# Designing a minibinder against a NifU N-terminal domain protein

The target was the NIF system FeS cluster assembly NifU N-terminal domain-containing protein.

Target sequence: MFSETVIEYAYNPRNMGELSDADGVGKITGSCGDTVQIQIRVEDERISESRFMTDGCGTSIACGSMLTEMITDKTIDEALAITSEDLLRSLGGLPEENVHCTVLAVDVLREAIADYRELRSNKQT

Starting binder sequence: RAVLLGPAALREALKRARPQVKNLEISDEERRELEEFSDELIENVTLEDIMNGKGLAMLMEDEDGNPIIIVRVRHKGRVYKFILRQ

Computed backbone of the complex, before any changes:
């Protein structure tokens, strides 16, 4: 049973696409075979913009949509504090077999942030 | 601008993608199984199938801005993707 929020965020994705000048990128293929990518742009230690892509299910699309919306204008530390349980709650819950989609999305976000932190010491123009 | 298509539109997209199954680099047995699964999905696709990833279709744009539909089917842990252009 999927909530109205999950259905809305799956069918009308937020932030789905690519960022041409991303400051950090995370990409993980989960055990289910679904791949999720999140790209972030960071200005003054805040996530000014984010995009996600997935070749996964409607639930993964909903997770990416909600998570990228939650992190917009957040500081890096605020974004790192978001848990899969926070994402699950914001979606209004998911069936047990779909809960892993929230874990994957949050892991991808954390990878994108780690990538940003590694690259920023080399950013010289 | 990506839009997930509902069950009726997915069914139509699956019908359009169905002939492309013969072009996949897979065994005859796997092809036969995928054809049977795809035909069953075409007849009975539901919202739950989309949300769980059995099949989905996304309306998107290619790099030139032309509309395309990406169709994805998952069967026995394998993912098959098809692109519909028009």
């Amino acid at each position: 049973m999927f909530s109205e929020t999950v259905i809305e965020y799956a069918y009308n994705p937020r932030n789905m696409g690519e960022l041409s000048d991303a400051d950090g990128v995370g990409k993980i293929t989960g055990s289910c075979g679904d791949t999720v990518q999140i790209q972030i742009r960071v200005e003054d230690e805040r996530i000014s913009e984010s995009r996600f892509m997935t070749d996964g299910c409607g639930t993964s699309i909903a997770c990416g949509s909600m998570l990228t919306e939650m992190i917009t204008d957040k500081t890096i530390d605020e974004a790192l504090a978001i848990t899969s349980e926070d994402l699950l709650r914001s979606l209004g819950g998911l069936p047990e077999e779909n809960v892993h989609c929230t874990v994957l999305a949050v892991d991808v976000l954390r990878e994108a942030i780690a990538d940003y932190r590694e690259l920023r010491s080399n950013k010289q123009t | 601008r990506a839009v997930l298509l509902g069950p009726a539109a997915l069914r139509e997209a699956l019908k359009r993608a169905r002939p492309q199954v013969k072009n996949l680099e897979i065994s005859d047995e796997e092809r036969r199984e995928l054809e049977e699964f795809s035909d069953e999905l075409i007849e009975n696709v539901t919202l739950e199938d989309i949300m769980n990833g059995k099949g989905l279709a996304m309306l998107m744009e290619d790099e030139d801005g032309n509309p395309i539909i990406i169709v994805r089917v998952r069967h026995k842990g394998r993912v098959y993707k098809f692109i519909l252009r028009q």

All structures were computed rather than measured, so every effect on binding described here is a prediction.

## 1. Phenylalanine in place of Leu47

Leu47, in the binder's third helix, rested against target Ile7 and Tyr11. With phenylalanine there, predicted binding was essentially unchanged, and the starting design remained the running best. The ring kept both contacts and reached target Phe2, but binder Met51 lost its contact with Ile7, so the two effects may have cancelled.

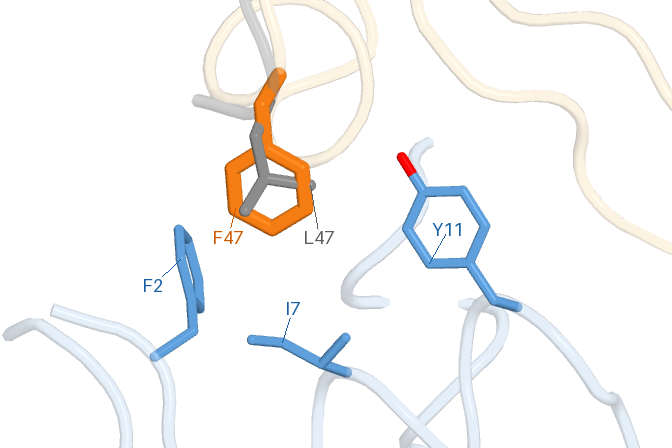
Phenylalanine (orange) in place of Leu47 (gray), with target Phe2, Ile7 and Tyr11 in blue. Dashes in these pictures mark polar contacts in a single prediction; the text counts only contacts that most of the models share.

## 2. Tyrosine in place of Ala2

Ala2, in the binder's N-terminal loop, touched target Met16. Tyrosine gave a predicted gain, and this candidate became the running best. The new side chain lay against both Met16 and Gly17, probably covering more of that target loop than a methyl group could.

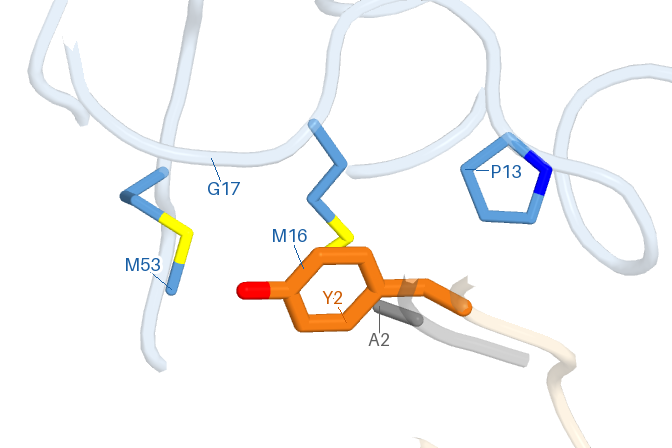
Tyrosine in place of Ala2, with target Pro13, Met16, Gly17 and Met53.

## 3. Valine in place of Leu4

In the same binder loop, Leu4 contacted target Ala10 and Tyr11 and shared a backbone hydrogen bond with Tyr11. The valine candidate was predicted to bind better and was carried forward. Valine preserved those interactions, while binder Ile50 gained contact with target Tyr11 and binder Leu56 with target Ile61. The shorter side chain may have let its neighbors settle closer to the target.

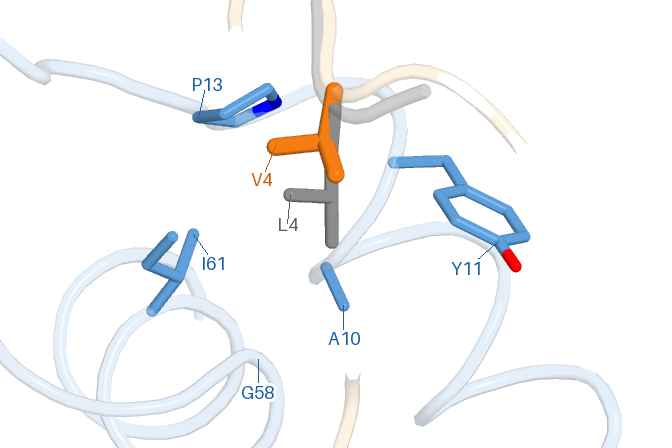
Valine in place of Leu4, with target Ala10, Tyr11, Pro13, Gly58 and Ile61.

## 4. Leucine in place of Gly6

Binder Gly6, also in the N-terminal loop, only grazed target Tyr11. Leucine brought a large predicted loss and was not kept. It did lie against Tyr11, so the contacts alone did not explain the result. A greasy side chain may have been poorly suited to this loop position.

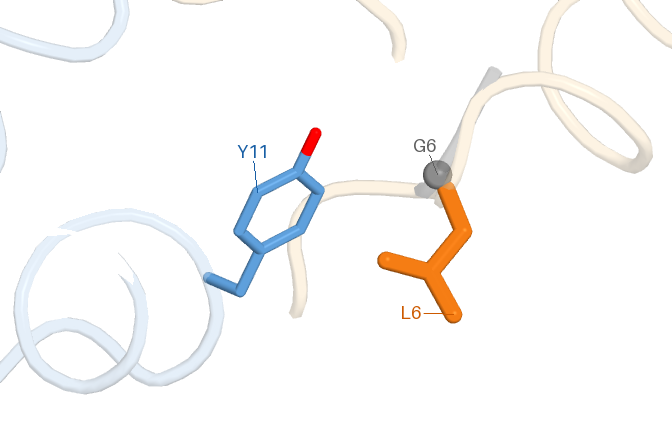
Leucine in place of Gly6, beside target Tyr11.

## 5. Glutamate in place of Gly6

The same glycine, with its marginal contact to target Tyr11, was next changed to glutamate. This substitution was predicted to stabilize the complex and joined the running best. Glutamate leaned on Tyr11, as leucine had. The difference may lie in its charged tip, which can remain in water while its methylene groups touch the ring.

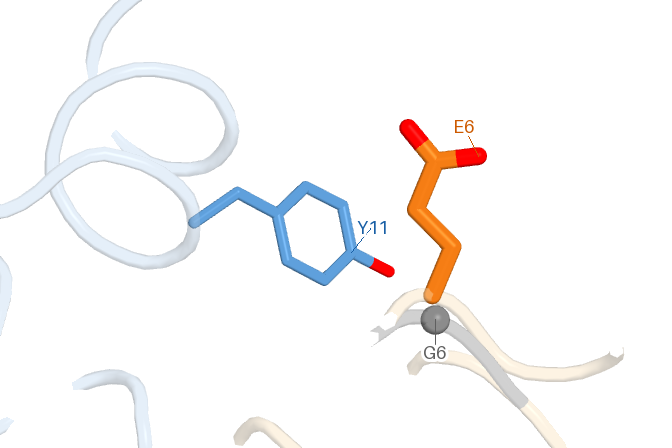
Glutamate in place of Gly6, beside target Tyr11.

## 6. Tryptophan in place of Ile50

Ile50, in the binder's third helix, touched target Tyr11 and formed a backbone hydrogen bond with target Gly58. The tryptophan candidate was predicted to bind far worse and was dropped. Tryptophan kept both interactions and added target Ala10. Binder Val4, however, lost Ala10 and its hydrogen bond to Tyr11. New contacts from Val4 to target Pro13 and from binder Pro7 to Tyr11 suggested that the bulky ring had displaced the N-terminal loop.

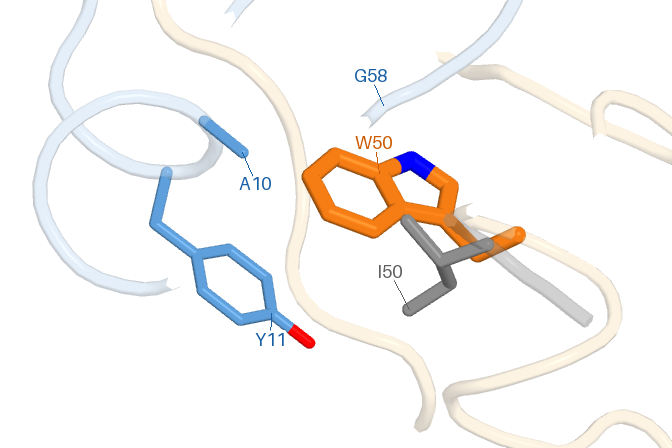
Tryptophan in place of Ile50, with target Ala10, Tyr11 and Gly58.

## 7. Isoleucine in place of Met51

Binder Met51, in the third helix, nestled among target Phe2, Ala10, Gly58 and Thr59, with its backbone hydrogen-bonded to Thr59. Isoleucine was predicted to destabilize the complex greatly, so methionine stayed. The candidate could not be placed reliably on the target, leaving no new contacts to interpret. A shorter, branched side chain may not fit a space that suits flexible methionine.

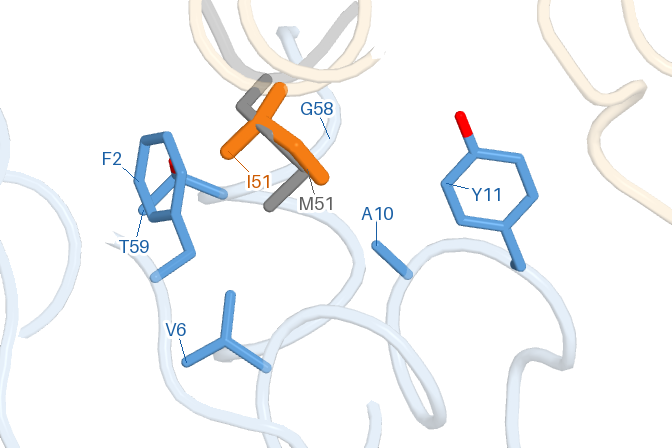
Isoleucine in place of Met51, with target Phe2, Val6, Ala10, Tyr11, Gly58 and Thr59.

## 8. Histidine in place of Leu56

Leu56, on the binder's first strand, sat against target Cys57 in the running best. A large predicted loss followed the change to histidine, and leucine was retained. Histidine gave up Cys57 and only brushed target Gly58 and Ile61. Its flat, polar ring was probably a poor replacement for leucine's nonpolar packing.

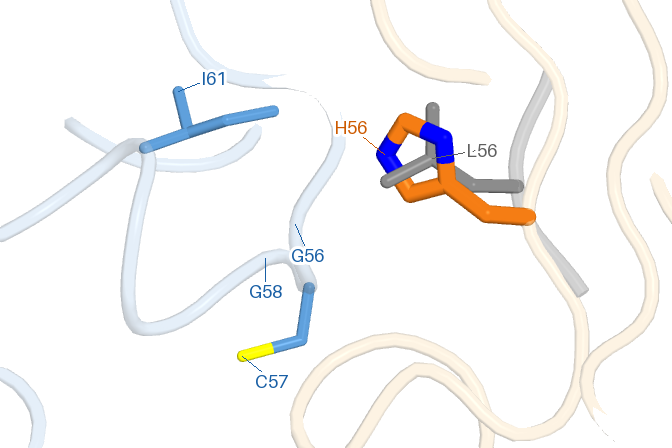
Histidine in place of Leu56, with target Gly56, Cys57, Gly58 and Ile61.

## 9. Leucine in place of Val4

This substitution restored the binder's original residue where Val4 touched target Ala10 and Tyr11 and hydrogen-bonded to the Tyr11 backbone. The candidate was predicted to bind worse, and valine stayed. Leucine held those interactions and added target Ile61, but binder Ile50 lost Tyr11. That mirrored candidate 3 and supported the idea that a smaller residue here leaves room for Ile50.

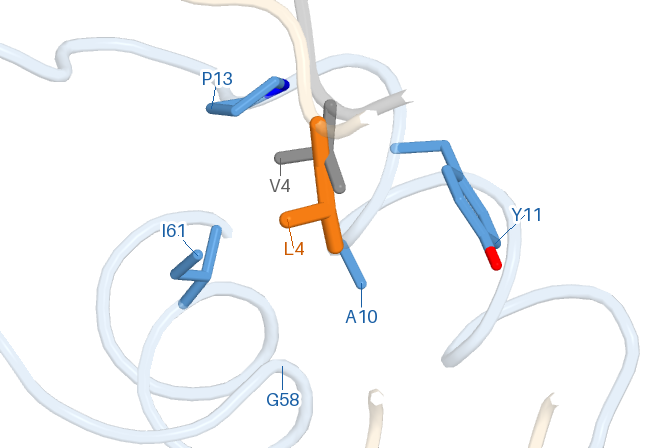
Leucine in place of Val4, with target Ala10, Tyr11, Pro13, Gly58 and Ile61.

## 10. Lysine in place of Gly53

Gly53, in the loop after the binder's third helix, made only faint contact with target Cys57. Lysine was predicted to destabilize the complex severely and was discarded. It made fuller contact with Cys57, but binder Met51 no longer packed against target Thr59. A side chain in this turn may have disturbed the seating of the nearby methionine.

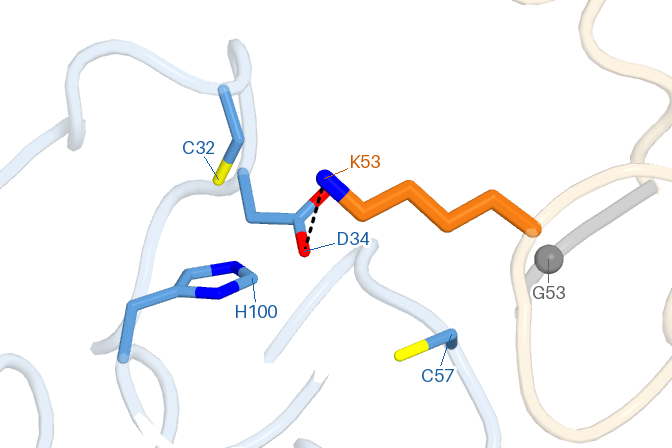
Lysine in place of Gly53, with target Cys32, Asp34, Cys57 and His100.

## 11. Aspartate in place of Met51

Aspartate replaced the binder methionine that lay among target Phe2, Ala10, Gly58 and Thr59. The result was a large predicted loss, and the running best stood. No dependable bound arrangement emerged. Aspartate lacks methionine's reach, and burying its charge in these largely nonpolar surroundings would probably be costly.

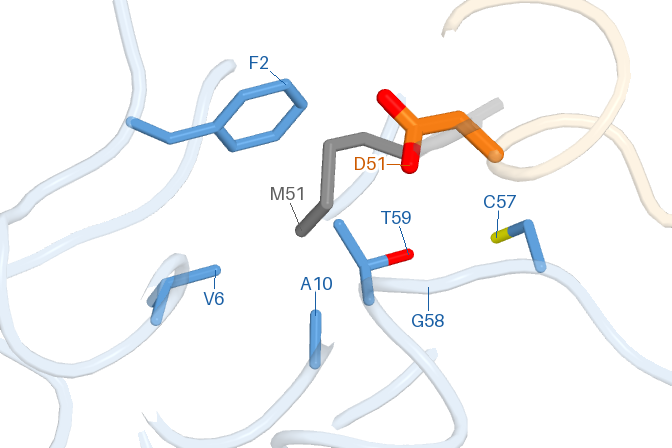
Aspartate in place of Met51, with target Phe2, Val6, Ala10, Cys57, Gly58 and Thr59.

## 12. Arginine in place of Glu48

Glu48, in the binder's third helix, had been near the like-charged target Glu97 in the starting design but had no consistent partner in the running best. Arginine made no appreciable difference to predicted binding and was not adopted. It did form a salt bridge with Glu97. Such pairs often add little at a protein surface, where water competes for both charges, and that may have applied here.

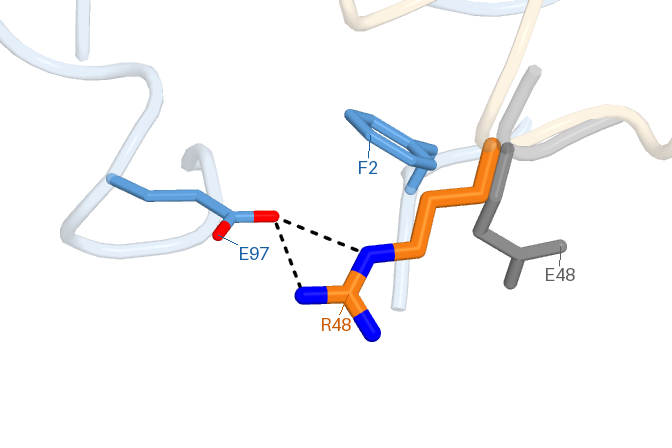
Arginine in place of Glu48, with target Phe2 and Glu97.

## 13. Aspartate in place of Glu6

Binder Glu6 rested on target Tyr11, and aspartate shortened it by one methylene group. The candidate was predicted to bind about as well, so glutamate remained. Aspartate also touched Tyr11. Given the result with leucine, an acidic or polar character seemed to matter more here than length.

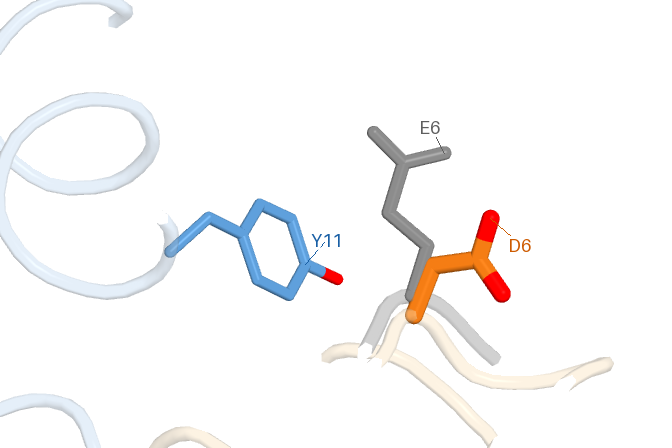
Aspartate in place of Glu6, beside target Tyr11.

## 14. Glutamate in place of Asn52

Asn52, at the end of the binder's third helix, hydrogen-bonded to target Asn98. With glutamate, the binder was predicted to bind worse, and asparagine was kept. The hydrogen bond disappeared and the new negative charge sat close to target Glu97. Both changes probably contributed.

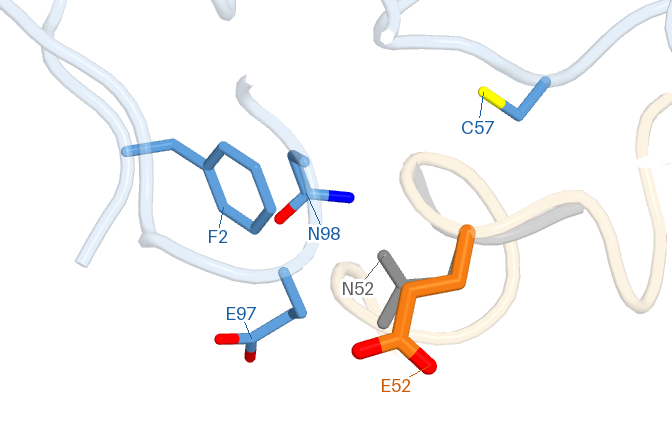
Glutamate in place of Asn52, with target Phe2, Cys57, Glu97 and Asn98.

## 15. Glutamine in place of Met51

Glutamine is similar in length to binder Met51, which contacted target Phe2, Ala10, Gly58 and Thr59, but it ends in a polar amide. This candidate was predicted to bind far worse and was set aside. As with isoleucine and aspartate, its position on the target was uncertain. Together, the three substitutions suggested that the site needs a side chain that is both long and nonpolar.

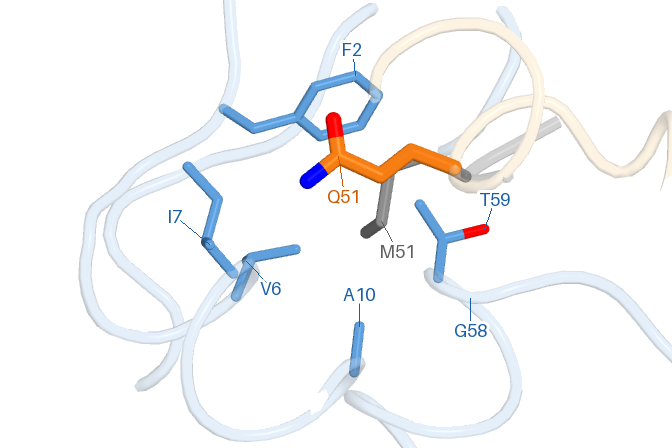
Glutamine in place of Met51, with target Phe2, Val6, Ile7, Ala10, Gly58 and Thr59.

## 16. Lysine in place of Leu56

Lysine replaced the binder's first-strand leucine that lay against target Cys57. It produced a large predicted loss and was not carried forward. Lysine left Cys57 and hydrogen-bonded to the backbone of target Gly56. Binder Arg72 lost its own bond to that backbone and gained a salt bridge with target Asp34, while binder Met51 lost its packing against target Thr59. As with histidine, a polar side chain apparently could not make up for leucine's nonpolar contact.

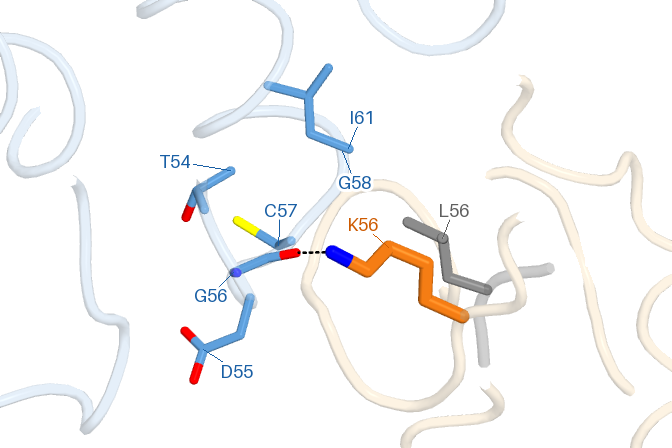
Lysine in place of Leu56, with target Thr54, Asp55, Gly56, Cys57, Gly58 and Ile61.

## 17. Tryptophan in place of Tyr2

In the running best, the binder's loop residue Tyr2 covered target Met16, Gly17 and Met53. Tryptophan was predicted to destabilize the complex greatly, and tyrosine stayed. The larger ring kept both methionines but lost Gly17. It may have fitted this surface less closely, although that small change in contacts did not fully explain so large a loss.

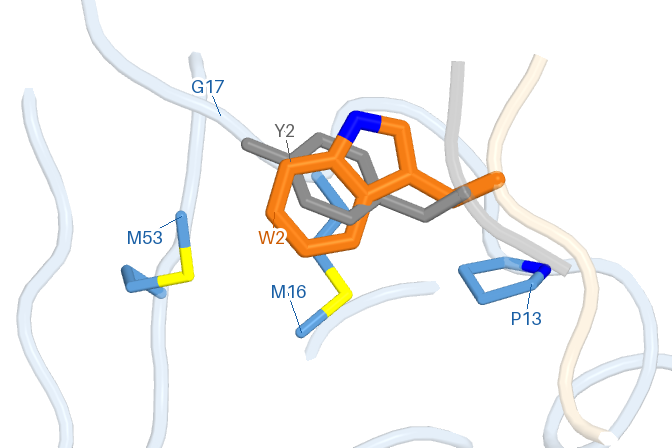
Tryptophan in place of Tyr2, with target Pro13, Met16, Gly17 and Met53.

## 18. Methionine in place of Leu5

Leu5, in the binder's N-terminal loop, had only glancing contact with target Tyr11. Predicted binding stayed about level with methionine, leaving the running best unchanged. Methionine hardly reached Tyr11 either, which suggested that this side chain contributes little to the interface.

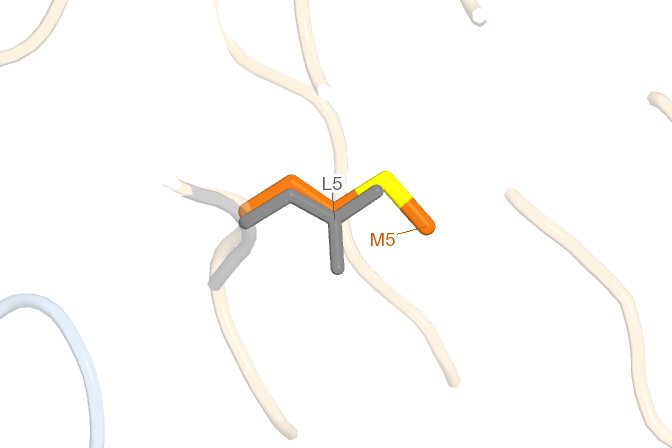
Methionine in place of Leu5, with no target residue near enough to be drawn.

## The best design and what the target favors

Candidate 5 was the best design overall, with tyrosine in place of Ala2, valine in place of Leu4 and glutamate in place of Gly6. It was predicted to bind far better than the starting design, and its interface was modeled with confidence.

Final binder sequence: RYVVLEPAALREALKRARPQVKNLEISDEERRELEEFSDELIENVTLEDIMNGKGLAMLMEDEDGNPIIIVRVRHKGRVYKFILRQ

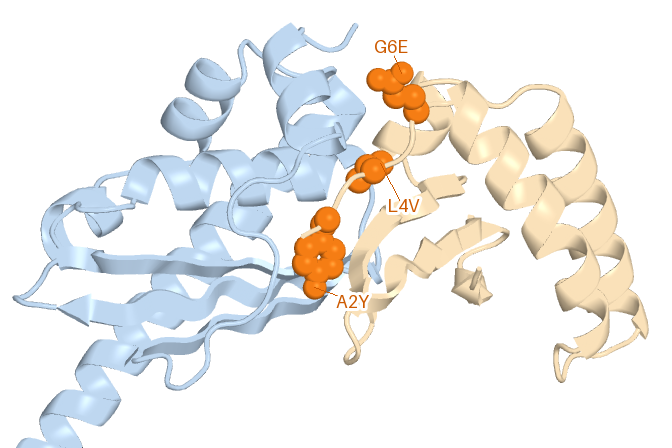
The final complex, with the target in pale blue, the binder in pale orange and the side chains that differ from the start as orange spheres.

The predictions favored an interface centered on the binder's third helix. Met51 supplied a long, flexible, nonpolar side chain among target Phe2, Ala10, Gly58 and Thr59, and its branched, charged and polar replacements all brought large predicted losses. The backbones of binder Ile50 and Met51 hydrogen-bonded to target Gly58 and Thr59. Nearby on the binder, the models favored leucine or phenylalanine at 47, isoleucine over tryptophan at 50, neutral asparagine at 52 for target Asn98, glycine at 53, and nonpolar leucine at 56 for target Cys57.

The predicted gains all came from the binder's N-terminal loop. Tyrosine suited position 2, against target Met16, Gly17 and Met53. Compact valine suited position 4, against target Ala10 and Tyr11, and either acidic residue suited position 6, beside Tyr11. Elsewhere, binder Met58 touched target Met16, binder Arg72 engaged target Asp55 and Gly56, and binder Arg74 formed a salt bridge with target Asp34, although no substitution tested their importance.

The predictions argued against tryptophan at binder positions 2 and 50, leucine at 4 and 6, lysine at 53, polar side chains at 56, and a negative charge at 52, near target Glu97. Added contacts alone did not ensure a predicted gain, particularly when they came at the expense of Met51's packing or the backbone hydrogen bond between binder Val4 and target Tyr11.